Changes to a minibinder against tRNA (cytidine(34)-2'-O)-methyltransferase

The target is tRNA (cytidine(34)-2'-O)-methyltransferase from a Paracoccaceae bacterium.

Target sequence: MTRKLHLAAFQTDFAHNLGSMIRLCACFGVTLDIIEPCGFPLSQKSLKEAALDYSDQCEMILHSDWSEFKEYSKNRRLILLSTKAKRSLWDFNFNLNDTLIMGRETQGVPDYVLDQCDSAVTIPMPGGGRSLNVAISAGIAISEATRKLKFK

Starting binder sequence: PTREEDEREVLDFLDYFEEKFIGGSKRIVERARRKVEEGIRAGKSPSELAKEVRYAVEEIVENAKWYALQARRLEEEIRENERERRRRQ

A model of the two together, with the target as the first chain:
């Protein structure tokens, strides 16, 4: 197994966005860290509903809270995707030991999370848009990271 | 859902809350304590050590707000179920 890149979903508000990220990770061979609490109860039933047919194809790790995720990830580099970051996604050098963190749909991440991330990157939006759907943003970020890691 | 199913869901929420929030909060504090103890041995300043306490407490507070919201949603769901049962009588 050579899958080392992770996507982390921080307290996702809506089940359909989590389902989209599960599909993304299944297709890209990326491990998904799900950081509770989510905006919906995360049970085996709700996870099947959110994941549709992809739950068996995605390596998923459930973390009961940020502190548990942080301990699990102590030897990984944590990269926050944020519209507030100054560094462009396109200029970022990824490592296989990276975890890309997606914040909540409307609130992003709280300060205690931001303070504990190693770096932050933004997706440039030359068309002037304010933000993208969280799952679409995850797709763009995972695609770019995968491309750079494969074509170094 | 039946009245008995609603009663089980209420009890299940208490079990869920106890496991995930109460138990989770204890683990958050335990990890913070370990990081503080390691920091003391490494000679970190007290202000650096105090950050670990702030991080732990802020996380627990944010989680508590989430569970309060879920408890309200549960109550609303149960009241809706009760209305539906009365309409079918």
């Amino acid at each position: 197994m050579t899958r080392k890149l992770h996507l982390a979903a921080f307290q996702t508000d809506f089940a359909h966005n989590l389902g989209s990220m599960i599909r993304l990770c299944a297709c890209f061979g990326v491990t998904l860290d799900i950081i509770e609490p989510c905006g919906f109860p995360l049970s085996q039933k709700s996870l099947k509903e959110a994941a549709l047919d992809y739950s068996d194809q995605c390596e998923m790790i459930l973390h009961s809270d940020w502190s548990e995720f942080k301990e699990y990830s102590k030897n990984r580099r944590l990269i926050l995707l944020s519209t507030k970051a100054k560094r462009s996604l396109w200029d970022f050098n990824f490592n296989l030991n990276d975890t890309l963190i997606m914040g909540r749909e409307t609130q992003g991440v709280p300060d205690y999370v931001l303070d504990q991330c190693d770096s932050a990157v933004t997706i440039p939006m030359p068309g002037g848009g304010r933000s993208l759907n969280v799952a679409i943003s995850a797709g763009i970020a995972i695609s770019e990271a995968t491309r750079k890691l494969k074509f170094k | 859902p039946t009245r008995e199913e609603d009663e089980r869901e209420v009890l299940d929420f208490l079990d869920y809350f106890e496991e995930k929030f109460i138990g989770g909060s204890k683990r958050i504090v335990e990890r913070a304590r370990r990081k503080v103890e390691e920091g003391i041995r490494a000679g970190k300043s007290p202000s650096e050590l105090a950050k670990e306490v702030r991080y732990a407490v802020e996380e627990i507070v944010e989680n508590a707000k989430w569970y309060a919201l879920q408890a309200r949603r549960l109550e609303e769901e149960i009241r809706e179920n009760e209305r539906e049962r009365r309409r079918r009588q």

All structures and binding outcomes here are computational estimates, and none has been measured.

Trial 1. Changing E to L at position 59, in binder helix 2, makes binding less likely, by the model, than for the starting design, which remains the reference. Although near the like-charged target D65, E59 hydrogen-bonds to the backbone of target W66 and S67 and packs against both and Y112. The leucine variant cannot be placed reliably, suggesting that this site suits a polar side chain.

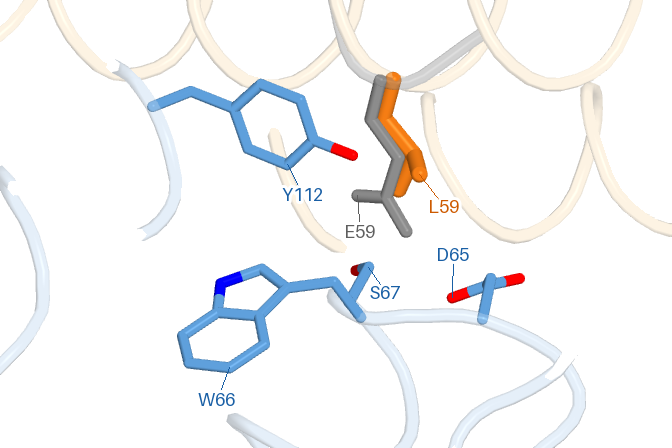
E to L at position 59 near target D65, W66, S67 and Y112, with the old side chain gray, the new one orange and target residues blue. Each close-up shows one of several predicted models, with close polar atoms joined by dashes; the text follows the consensus of the predictions, so the two can differ.

Trial 2. With G to Y at position 24, in helix 1, the model rates binding less likely. G24 only grazes target D65, and the variant has no dependable docked structure. There may be too little room for an aromatic ring, and the change is dropped.

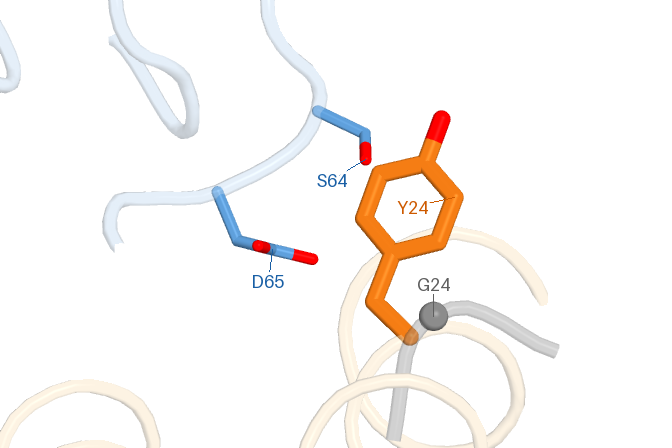
G to Y at position 24, beside target S64 and D65.

Trial 3. E to M at position 58, in helix 2, leaves the predicted likelihood of binding about the same. Both side chains rest against target Y112, so the charge appears unimportant to this contact. The reference keeps E58.

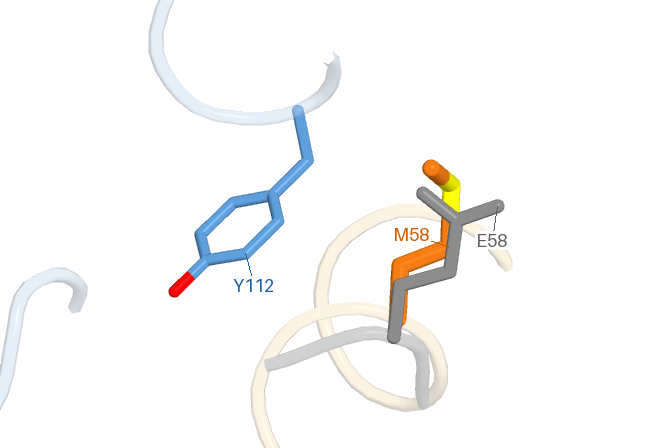
E to M at position 58, with target Y112.

Trial 4. W to R at position 66, in helix 2, yields a design far more likely to bind, by the model, and it becomes the reference. The tryptophan packs against target P37 and C38 and hydrogen-bonds to the C38 backbone. Arginine packs against target Q11 and P37, hydrogen-bonds to their backbones and forms a salt bridge with D13, despite the nearby positive R104.

Binder Y16, N63 and Q70 gain contacts with target P41, P37 and the C38 backbone, respectively, while binder I28 leaves target S67. A flexible chain may let the helix settle against these loops better than a rigid ring does.

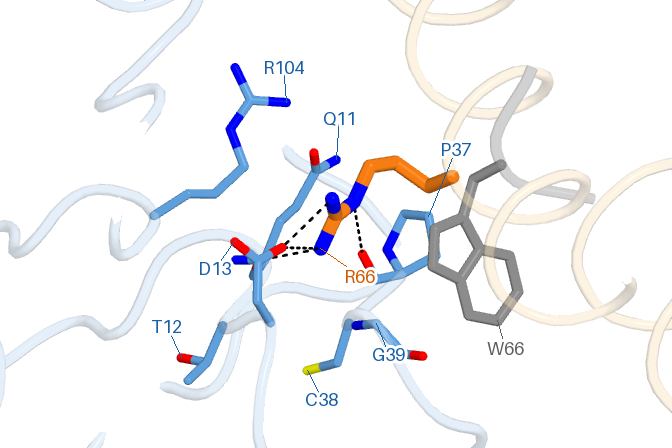
W to R at position 66, among target Q11, D13, P37, C38 and R104.

Trial 5. Combining E to L at position 59 with Q to Y at position 70, both in helix 2, makes binding far less likely in the model. L59 still touches target D65, S67 and Y112 but loses the glutamate's hydrogen bonds. Y70 preserves the glutamine's bonds to the target C38 and F40 backbones, with packing shifted from G39 to C38. Binder Y16 loses target P41, and binder R73 its bond to target D13. Leucine is suspect after trial 1, but the effects cannot be separated, and neither change is kept.

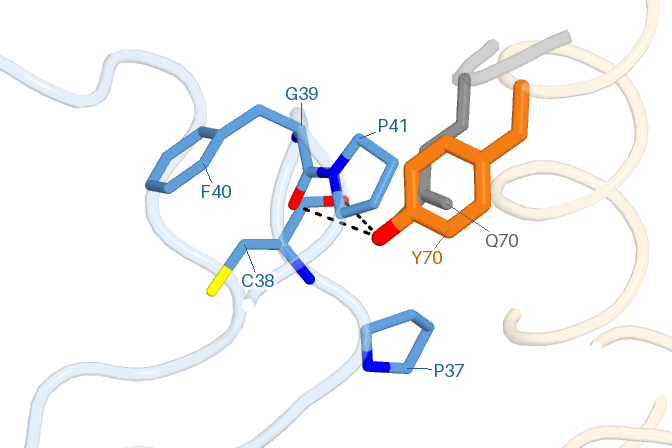
Q to Y at position 70, along target C38, G39, F40 and P41.

Trial 6. K to R at position 20, in helix 1, together with E to F at position 59, leaves the design far less likely to bind, by the model. In the reference, K20 forms a salt bridge with target E36, and E59 bonds to the target W66 and S67 backbone. The variant's placement is too uncertain to show contacts. Arginine conserves the charge, so another hydrophobic residue at 59 is the more plausible cause, though this is not isolated. Both changes are discarded.

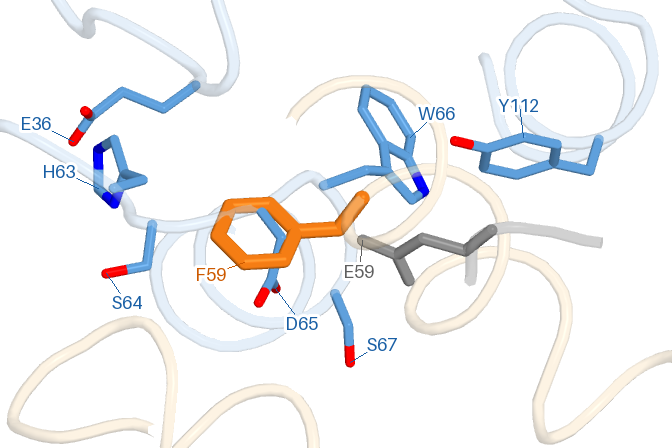
E to F at position 59, with the variant overlaid on the earlier design's pose, near target D65, W66, S67 and Y112.

Trial 7. The modelled likelihood of binding falls with R to S at position 66. Serine retains the packing and backbone bond at target P37 but reaches neither Q11 nor D13. Binder L69 gains contact with target D13 and G39, and a hydrogen bond to target S67 passes from binder R31 to E59. Serine is probably too short to fill the site, and R66 stays.

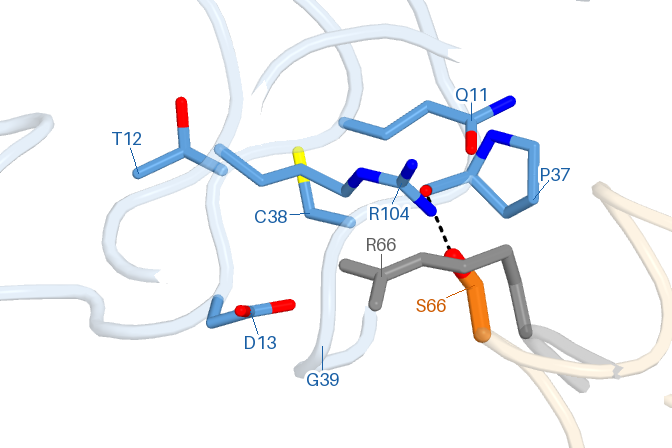
R to S at position 66, with target Q11, D13 and P37.

Trial 8. E to N at position 62, in helix 2, makes the design more likely to bind, by the model. The glutamate forms a salt bridge with target R104 and packs against P110 and Y112. Asparagine stays against Y112 and hydrogen-bonds to target Q11, R104 and Y112. An amide both donates and accepts hydrogen bonds, which may suit this polar cluster better than a charge does. This variant is the new reference.

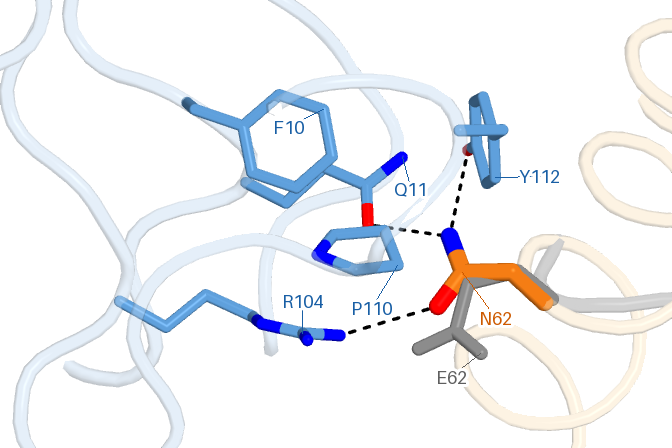
E to N at position 62, among target Q11, R104, P110 and Y112.

Trial 9. The prediction hardly moves with R to Q at position 73, in helix 2. Arginine hydrogen-bonds to the backbone of target D13 and G39, whereas the shorter glutamine merely brushes G39. These bonds seem dispensable, but the reference retains R73.

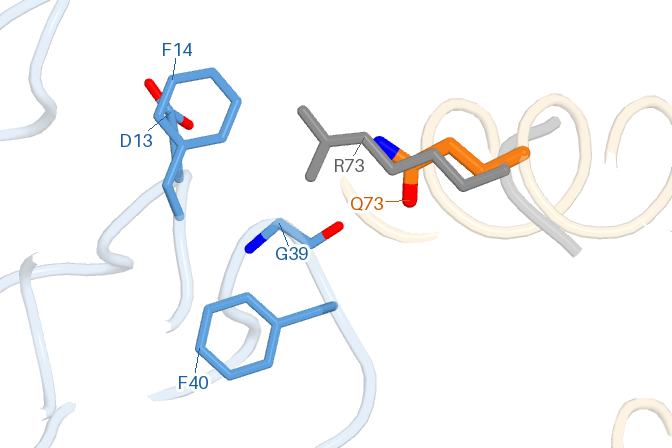
R to Q at position 73, near target D13 and G39.

Trial 10. E to D at position 59 is about as likely to bind as the reference, by the model, and is not adopted. Aspartate remains near target D65 and keeps the S67 backbone bond. It loses contact with target W66 but adds a hydrogen bond to Y112, while binder I28 regains target S67. The site seems to tolerate a shorter polar residue.

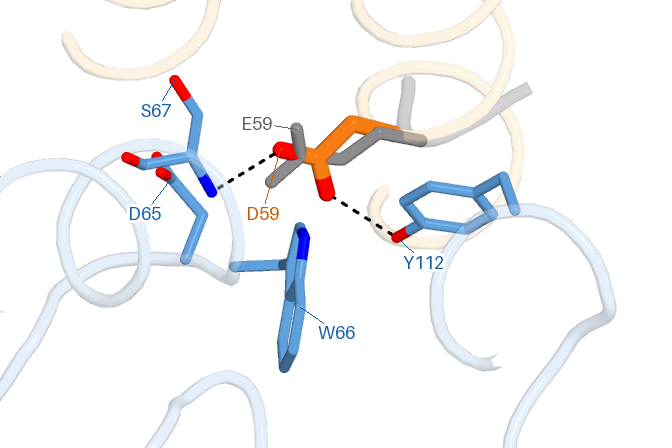
D in place of E at position 59, with target D65, W66, S67 and Y112.

Trial 11. Y to M at position 16, in helix 1, has no clear effect on predicted binding. The tyrosine lies against target P41, while methionine makes no lasting target contact. That ring-to-proline packing apparently contributes little. The reference is unchanged.

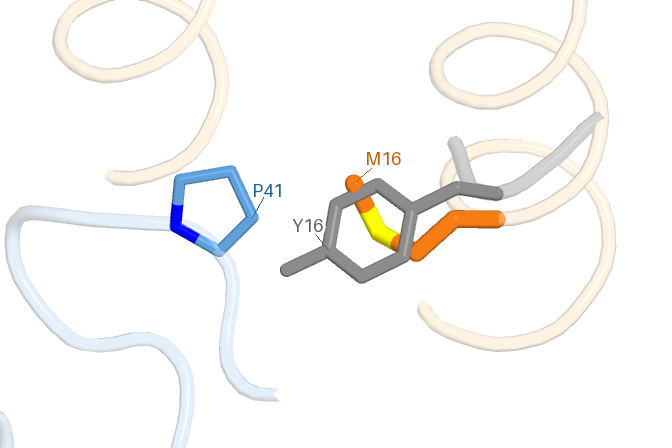
Y to M at position 16, beside target P41.

Trial 12. With R to L at position 66, the model finds binding about equally likely, and R66 stays. Leucine packs against target Q11 and P37 without the arginine's backbone bonds, its salt bridge to D13 or its possible repulsion from R104. Given the result for serine, filling this space seems to matter more than charge.

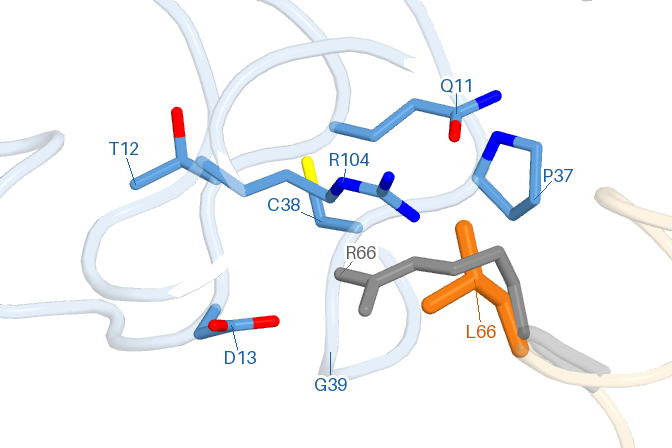
R to L at position 66, with target Q11, D13, P37 and R104.

Trial 13. R to L at position 31, in helix 1, and R to M at position 66 together raise the modelled likelihood of binding, and both enter the reference. L31 gives up a salt bridge with target D65, a hydrogen bond to S67 and contact with E68, packing instead against S67 and E71. M66 loses the arginine's polar bonds but extends its packing from target Q11 and P37 to C38 and R104.

Binder K35 gains a salt bridge with target E71, and binder E59 a further hydrogen bond to target S67. Methionine may fill its site without repelling R104, but neither change can be credited alone.

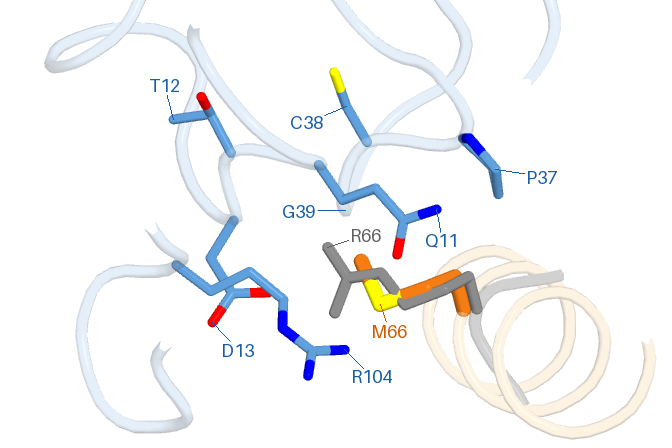
R to M at position 66, among target Q11, D13, P37, C38 and R104.

Trial 14. A design with I to Y at position 28, in helix 1, and N to K at position 63, in helix 2, is far less likely to bind, by the model. Residue 28 moves from target D65 to pack against and hydrogen-bond with S67. Residue 63 stays on target P37 but trades a hydrogen bond to Q11 for a salt bridge with D65.

Despite some new packing, binder K20 loses its salt bridge with target E36, and binder L31 and K35 both lose target E71. The larger side chains may displace helix 1, though their separate effects are unknown. Neither is retained.

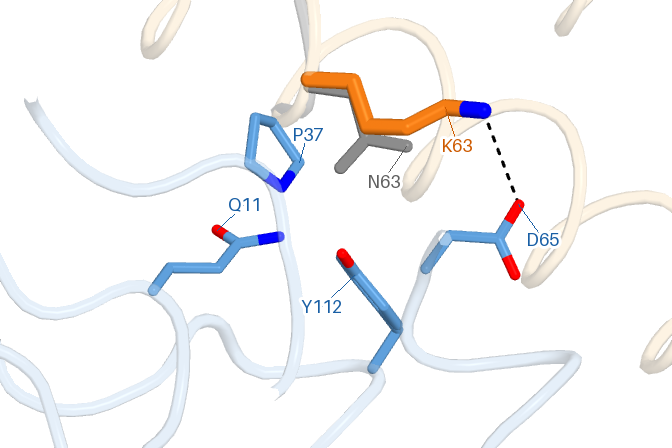
N to K at position 63, with target Q11, P37 and D65.

Trial 15. E to S at position 59 leaves modelled binding essentially level, and E59 stays. Serine touches only target Y112, giving up the hydrogen bonds to W66 and S67 and the closeness to D65. Those bonds therefore seem unnecessary, and their loss alone does not explain the leucine result.

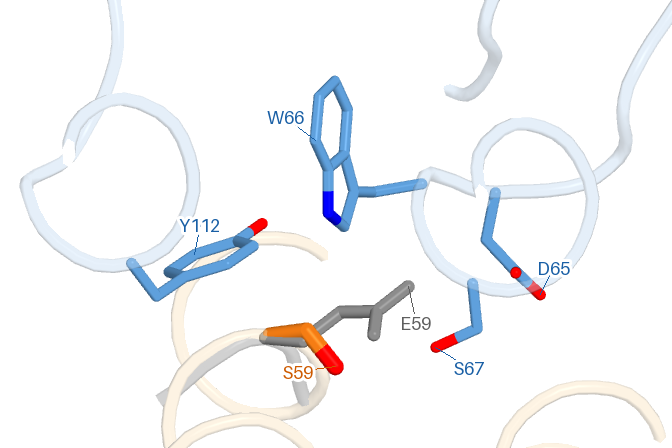
E to S at position 59, near target D65, W66, S67 and Y112.

The best design comes from trial 13 and carries R to L at position 31, E to N at position 62 and W to M at position 66. It has a confidently predicted interface and is far more likely to bind than the starting design, by the model.

Final binder sequence: PTREEDEREVLDFLDYFEEKFIGGSKRIVELARRKVEEGIRAGKSPSELAKEVRYAVEEIVNNAKMYALQARRLEEEIRENERERRRRQ

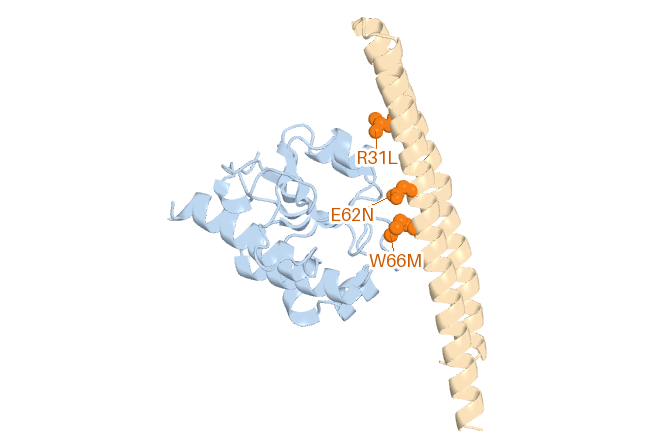
The final complex, with the target pale blue, the binder pale orange and side chains that differ from the start as orange spheres.

Against this target, the predictions favor an interface carried mainly by binder helix 2. Position 66 suits a sizeable, non-aromatic side chain packed against target Q11 and P37: arginine, leucine or, tested only alongside L31, methionine. Position 62 favors asparagine bonded to target Q11, R104 and Y112. Position 59 accepts the polar E, D or S, while positions 16, 58 and 73 each tolerate the substitution tried.

The best model also holds binder N63 and Q70 against the target loop from P37 to P41, and binder Y55 against target Y112, D115 and Q116. Salt bridges join binder K20, K35 and R54 to target E36, E71 and D115, respectively, though none is tested alone.

The predictions disfavor tryptophan or serine at binder position 66, tyrosine at 24, leucine and probably phenylalanine at 59, and Y28 combined with K63.